# Reading a nanobody interface on the toxin HigB-2

The surface that this nanobody covered on the bacterial toxin HigB-2 was largely helical, a patch near the C-terminus where nonpolar side chains lay among glutamines and an arginine. Every structure and outcome here was computed by a prediction model, and nothing was measured.

Target: MEFVRFPAFEKSAAGLLSEVDILDLEMHLAVYPHAGDLIPGGRGLRKLRRPAKGRGKRGGARVIYYHVNAQHLILHIVAYAKNEQEDLDRRQLQILAQLVKTEFP

Starting nanobody: EVQLQASGGGLVQAGGSLRLSCAASRSISSFLAMGWYRQAPGKQRELVASIYINGGTDYPDSVKGRFAISRDNAENTVYLQMNSLKPEDTAVYYCNTYLSIFTQFWGQGTQVTVSS

Modelled complex:
Amino acid sequence: MEFVRFPAFEKSAAGLLSEVDILDLEMHLAVYPHAGDLIPGGRGLRKLRRPAKGRGKRGGARVIYYHVNAQHLILHIVAYAKNEQEDLDRRQLQILAQLVKTEFP
Amino acid sequence: EVQLQASGGGLVQAGGSLRLSCAASRSISSFLAMGWYRQAPGKQRELVASIYINGGTDYPDSVKGRFAISRDNAENTVYLQMNSLKPEDTAVYYCNTYLSIFTQFWGQGTQVTVSS
């Protein structure tokens, strides 16, 4: 299993997920690539909740990723705190889907 | 902290063309997406063109083939070329950017009026 971290993921994960958190996520997805739920209207994007540093009693991060089955590849697209937004809106999903399409048409 | 200045609106006869400009106060090369929206009186704001960080573009069917979005990273400016304008295209046009997936900025509107 190979992992690609998109620039948007690197920026959004800064201060939310440590390198240890990201490596733990990658180890988990290497065994369970479909652990994240398919996002309705997300065109194959998946959302997975992970522990995150500095979150209170209900802390956690959401990681948006895409699994390229044929290439054994996982694309880390973005991360966000649970309290920033519960669900991504239609425009946010459209933007993220376009980023995946550009890399893997 | 990103200022967007939209300009180029005006009055034009049906079948005519206009080019809108959206100048950003900083480099646009790292923005995830930029877009143009329009809002006619009493209607919801609707997206009419998108350009993404990697150069891809999208349009709704109502303007596809008539509108073209482009960008000039050296000038920090995004353009909307509007051709074959119809009275239904009359609206205030707004530019928007996604600096990140959770951070967006809006420009002031520019009025486009298409007369018969």
């Amino acid at each position: 299993m190979e992992f690609v971290r998109f620039p948007a993921f690197e920026k959004s994960a800064a201060g939310l997920l440590s390198e240890v958190d990201i490596l733990d996520l990658e180890m988990h997805l290497a065994v369970y690539p479909h652990a994240g739920d398919l996002i309705p209207g997300g065109r194959g994007l998946r959302k997975l909740r992970r522990p995150a540093k500095g979150r209170g009693k209900r802390g956690g991060a959401r990681v948006i990723y895409y699994h390229v089955n044929a290439q054994h590849l996982i694309l880390h697209i973005v991360a966000y705190a649970k309290n920033e937004q519960e669900d991504l809106d239609r425009r946010q999903l459209q933007i993220l889907a376009q980023l995946v399409k550009t890399e893997f048409p | 902290e990103v200022q967007l200045q939209a300009s180029g609106g005006g009055l034009v006869q049906a079948g005519g063309s206009l080019r809108l400009s959206c100048a950003a106060s900083r480099s646009i090369s790292s923005f995830l997406a930029m877009g143009w929206y329009r809002q006619a009186p009493g209607k919801q704001r609707e997206l009419v063109a998108s350009i993404y960080i990697n150069g891809g573009t999208d349009y709704p069917d109502s303007v596809k083939g008539r509108f073209a979005i482009s960008r000039d990273n050296a000038e920090n400016t995004v353009y909307l070329q509007m051709n074959s304008l119809k009275p239904e295209d009359t609206a205030v046009y707004y530019c928007n950017t996604y600096l990140s997936i959770f951070t967006q900025f809006w420009g002031q509107g520019t009025q486009v009026t298409v007369s018969s």

Numbering is sequential along each chain, with no antibody scheme. Each step changed the template, meaning the best binder so far.

## 1. Y98->R and I101->G

We began in the binder's CDR3. Y98 lay against target R91 and I95, while I101 touched target Q92, I95 and L96 and hydrogen-bonded to Q92 through its backbone. Introducing Y98->R and I101->G sharply decreased predicted affinity. No reliable pose emerged. A positive charge beside target R91 may have been unwelcome, but the changes were not separated here.

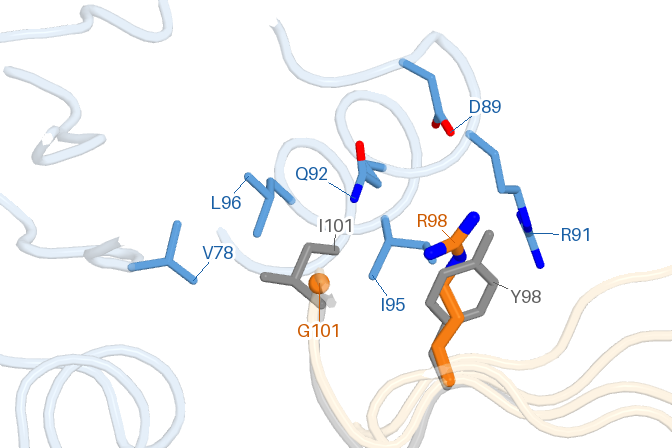
Y98->R and I101->G overlaid on the earlier pose near target R91, Q92 and I95, with old side chains gray, new ones orange and target residues blue. The close-ups each come from a single predicted structure, whose polar contacts are dashed; the text goes by what most predictions agree on, which may be fewer bonds.

## 2. G56->N and L99->D

Consider G56->N in CDR2, where glycine had no steady contact, and L99->D in CDR3, where leucine grazed target K11. Predicted affinity was raised, and this pair became the template.

Binder N56 and N54 both hydrogen-bonded to target Q98, and binder N96 to target R91. D99 had no steady partner, and binder I101 left target Q92. Amides pairing with glutamine offer a plausible explanation, though neither change was tested alone.

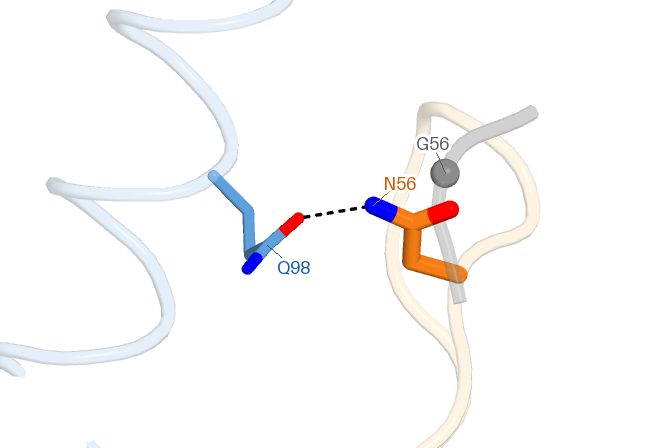
G56->N beside target Q98.

## 3. G35->E and F102->Y

G35, in CDR1, only brushed target R91; F102, in CDR3, nestled against target L88, Q92, I95 and L96. With G35->E and F102->Y, the modelled hold on the target was much looser than the template's.

E35 formed a salt bridge with R91, but binder Y37, L47 and N96 lost their contacts with that arginine. Y102 shifted toward target Y80 and Q85. The salt bridge may have cost more than it supplied, or the added hydroxyl may have suited the nonpolar patch poorly.

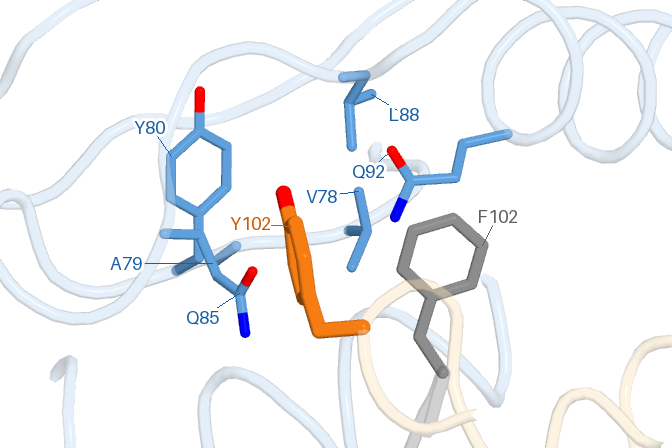
F102->Y near target Y80, Q85 and L88, with the old binder overlaid on the new pose.

## 4. L32->I

Binder L32, in CDR1, rested on target L99. For the L32->I variant, predicted affinity fell. Isoleucine reached target I95 as well, but binder I101 lost target S12 and binder F102 lost target L88. Branching nearer the backbone may have nudged CDR3 aside.

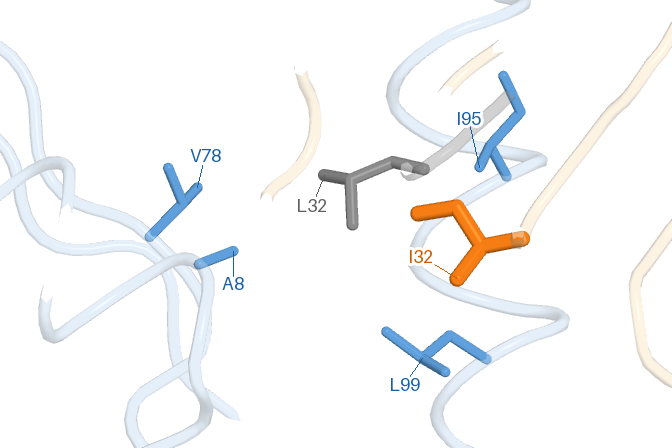
L32->I near target I95 and L99.

## 5. I53->H and N54->H

In CDR2, I53 skimmed target L99 and T102, and N54 hydrogen-bonded to target Q98. Introducing I53->H and N54->H greatly decreased computed affinity.

H53 found no steady partner, while H54 met target T102 and bonded to E103 instead. Binder Y37 and N96 lost their bonds to target R91, although Y52 gained one. The bulkier rings probably unsettled the loop's fit.

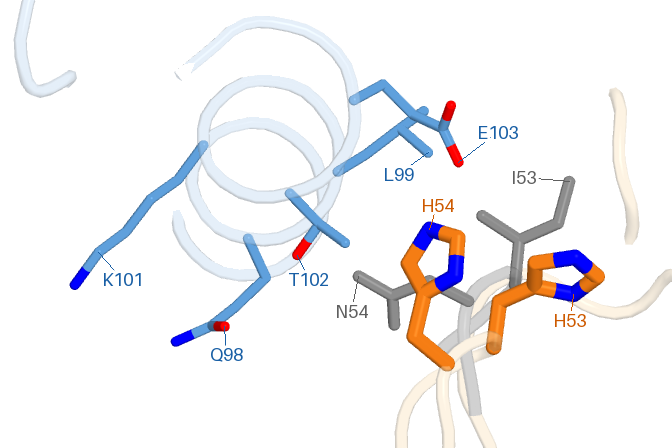
I53->H and N54->H near target Q98, T102 and E103.

## 6. Y98->F

Now consider Y98->F, removing the hydroxyl from a binder ring that lay on target Q92 and I95. Predicted affinity was lowered. Phenylalanine kept those contacts and added target R91, but binder N96 lost its bond to R91. The hydroxyl may have helped position the ring among these polar neighbours.

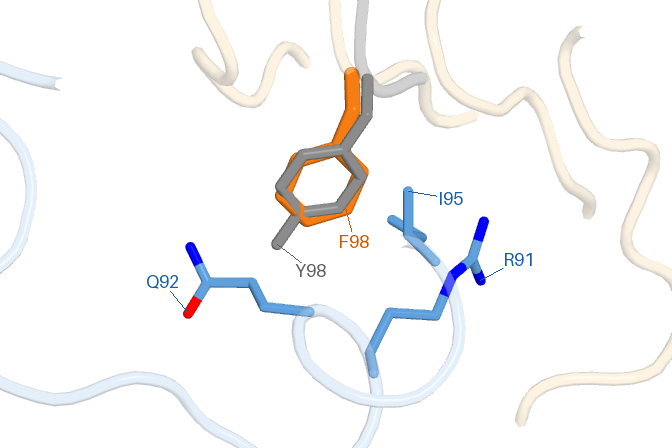
Y98->F near target R91, Q92 and I95.

## 7. Y52->R

Binder Y52, in CDR2, spread across target Q94, I95 and Q98. Judged against the template, the Y52->R variant's predicted hold was far looser. The model could not place it with confidence. A flexible, charged chain was presumably a poor substitute for a flat ring against this helix.

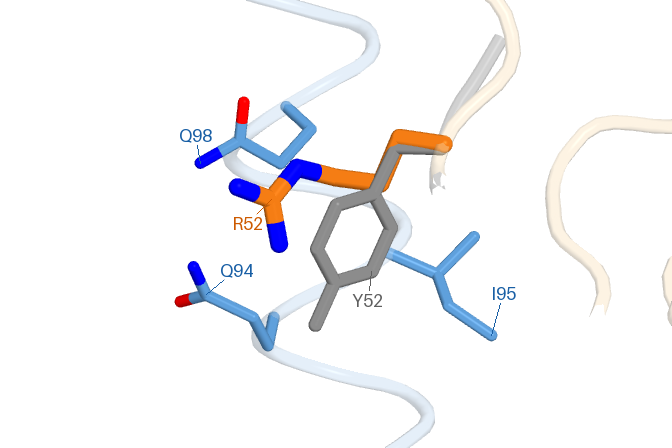
Y52->R overlaid on the earlier pose beside target Q94, I95 and Q98.

## 8. S30->Y and D58->N

S30, in CDR1, was just within reach of target K11, and D58, in CDR2, hydrogen-bonded to target Q94. For the variant with S30->Y and D58->N, predicted affinity fell steeply. Its placement was uncertain, so either added bulk or lost negative charge could have been responsible.

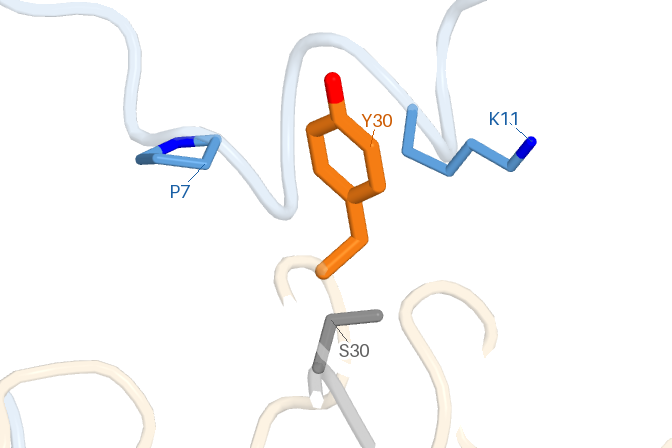
S30->Y near target P7 and K11.

## 9. S50->I and N56->Y

These CDR2 residues both made hydrogen bonds, S50 to target R91 and N56 to target Q98. Introducing S50->I and N56->Y decreased predicted affinity by a wide margin. There was no dependable pose to inspect, but larger, less polar side chains may have crowded either site.

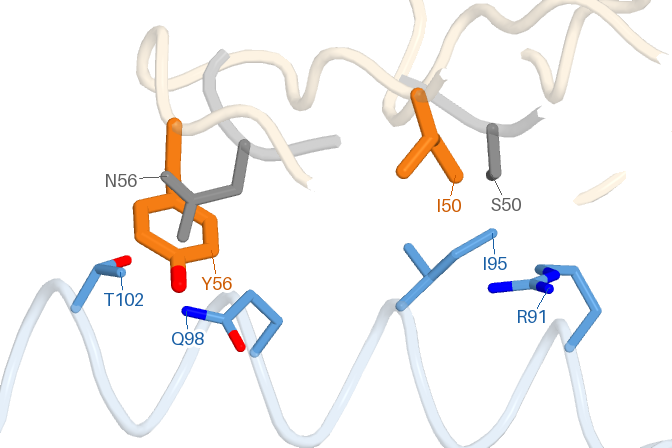
S50->I and N56->Y near target R91 and Q98.

## 10. L32->F

Consider next L32->F, at the binder leucine resting on target L99. Computed affinity was greatly lowered. Like isoleucine, phenylalanine touched target I95 and L99 while CDR3 lost contact with target S12 and L88. The same losses suggest that shape mattered here, although the contacts did not explain the larger drop.

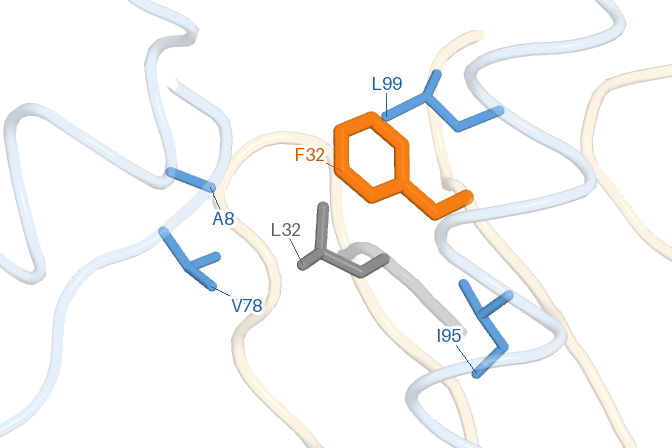
L32->F near target I95 and L99.

## 11. S30->W

Binder S30, on the fringe near target K11, now changed alone. With S30->W, the modelled hold was much looser than the template's. No convincing pose appeared. Together with the tyrosine variant, this suggested little room for a large ring, however slight serine's own contact.

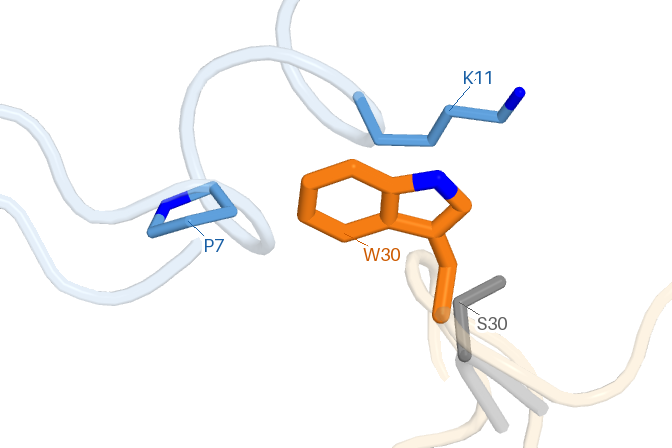
S30->W near target P7 and K11.

## 12. S50->G and I101->V

Binder S50 bonded to target R91, and binder I101 in this template leaned on target K11 and S12. For S50->G with I101->V, predicted affinity stayed about level, and the template was retained.

Valine kept both contacts, while glycine scarcely reached R91. Binder Y37 and N96 lost their bonds to R91, and binder D58 its bond to target Q94. Binder Y52 picked up R91 and F102 reached target V78, perhaps compensating.

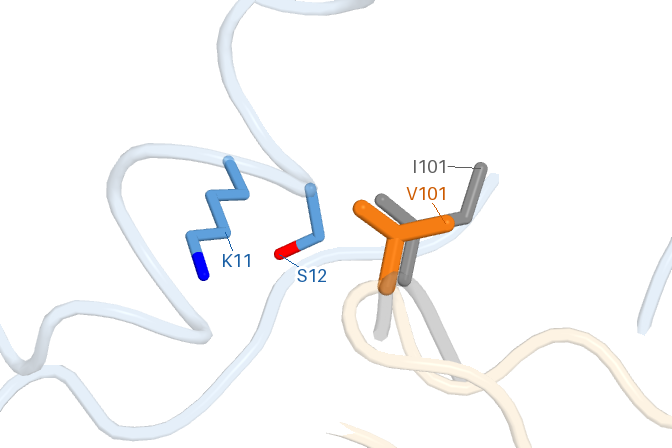
I101->V beside target K11 and S12.

## 13. Y98->N

We returned to the binder ring on target Q92 and I95. Introducing Y98->N decreased predicted affinity. Asparagine kept only I95, and the bonds to target R91 from binder Y37 and N96 gave way to one from Y52. Apparently neither a polar group nor a ring alone matched tyrosine.

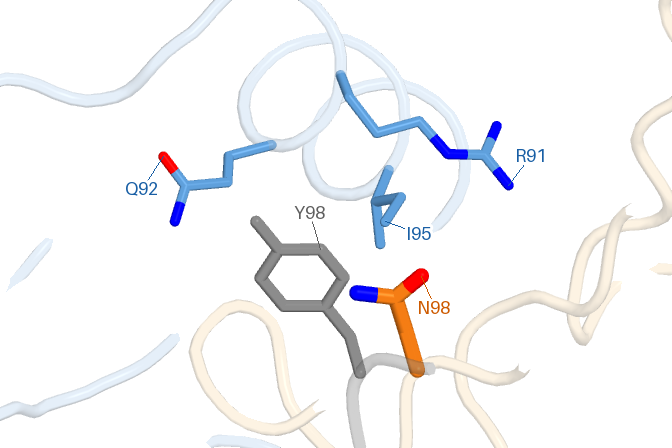
Y98->N near target R91, Q92 and I95.

## 14. Y52->S and N56->R

Consider Y52->S and N56->R, where binder Y52 covered target Q94, I95 and Q98, and binder N56 bonded to Q98. Predicted affinity was lowered drastically. The binder had no trustworthy placement. Losing the ring seems a likely cause, though the new arginine may have contributed.

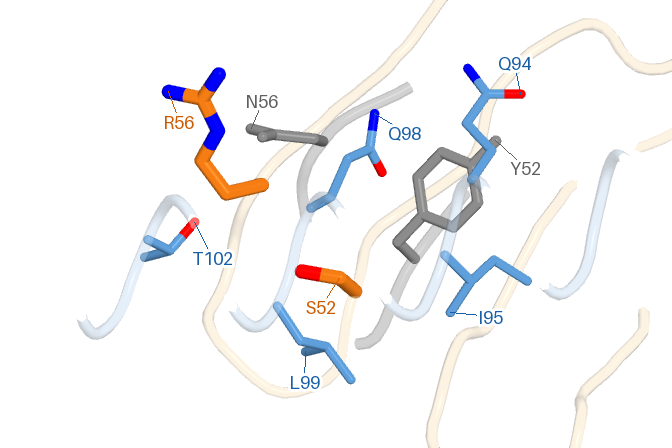
Y52->S and N56->R near target Q94, I95 and Q98.

## 15. Y52->L and N56->T

The same binder ring and amide, meeting at target Q98, became Y52->L and N56->T. Against the template, the predicted hold was far looser. Again the pose was unresolved. Leucine may have lacked the ring's breadth, and threonine the amide's reach.

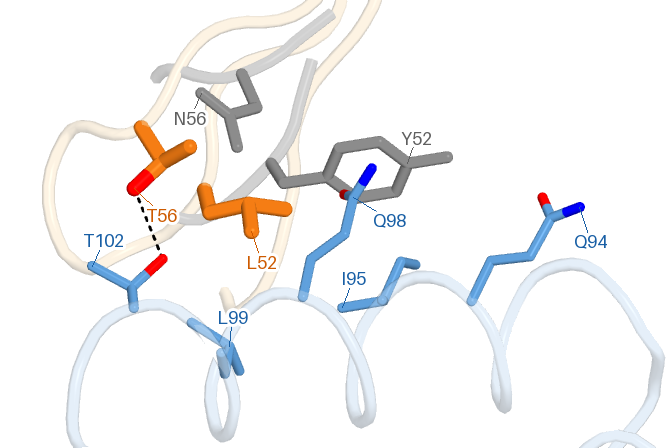
Y52->L and N56->T near target Q94, I95 and Q98.

## 16. N56->T and F102->Q

Binder N56 bonded to target Q98, and binder F102 sat against target L88, Q92, I95 and L96. For N56->T with F102->Q, computed affinity fell heavily. The model settled on no clear pose. Glutamine would poorly suit that mostly nonpolar patch, but threonine's share remained unknown.

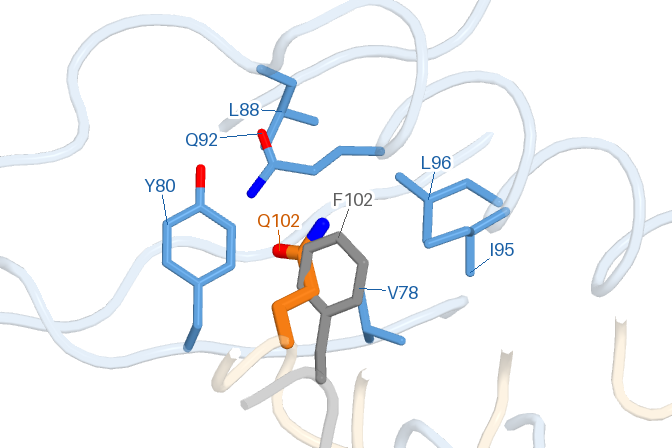
F102->Q overlaid on the earlier pose near target L88, I95 and L96.

## 17. I101->G

Binder I101 leaned on target K11 and S12. Introducing I101->G alone increased predicted affinity, and it was carried forward.

Glycine only grazed target A8, K11 and S12. Yet binder L32 now packed against target A8, Y37 against target R91 and I53 against target T102, while binder F102 let go of target I95. A smaller, more flexible residue may have let the binder settle closer. This casts suspicion on Y98->R in step 1, although the template then was different.

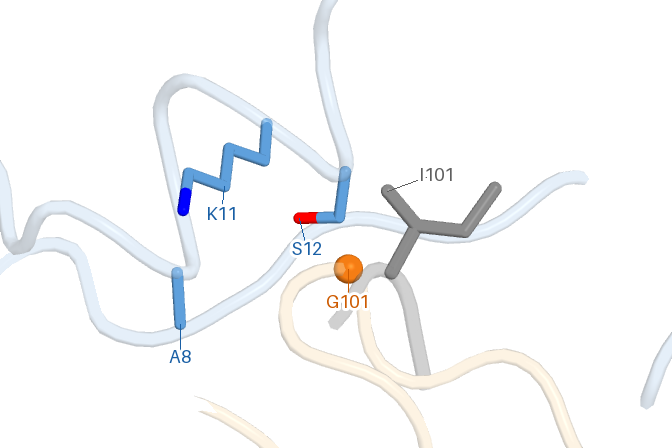
I101->G near target A8, K11 and S12.

## What this target wants

The best design carried G56->N, L99->D and I101->G. Its interface was confidently modelled, and its predicted binding was far better than at the start.

Final nanobody: EVQLQASGGGLVQAGGSLRLSCAASRSISSFLAMGWYRQAPGKQRELVASIYINGNTDYPDSVKGRFAISRDNAENTVYLQMNSLKPEDTAVYYCNTYDSGFTQFWGQGTQVTVSS

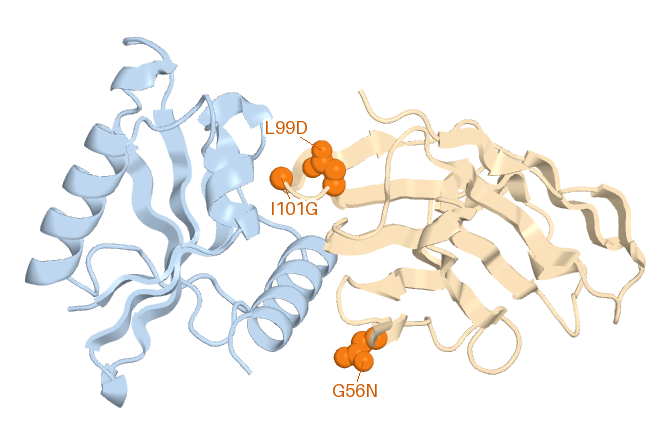
The final complex, with the target pale blue, the binder pale orange and side chains that differ from the start as orange spheres.

The predictions favored polar partners along the target's C-terminal helix. Target R91 bonded to binder Y37, S50, N96 and the M34 backbone, though S50 appeared replaceable in one paired change. Target Q98 took the amides of binder N54 and N56, and target Q94 took binder D58.

For packing, they favored tyrosines at binder positions 52 and 98, both against target I95, with Y98 also bonding to target Q92. They preferred leucine at binder 32, against target A8, I95 and L99. Binder F102 covered target V78, L88 and L96, though its replacements were tested only in pairs. Near target K11, they favored glycine at binder 101, with S100 supplying a hydrogen bond.

The predictions argued against large rings at binder 30 and 32, and against giving up either tyrosine. New contacts alone were a poor guide: even a salt bridge to target R91 came with weaker predicted binding in a variant that lost the surrounding contacts.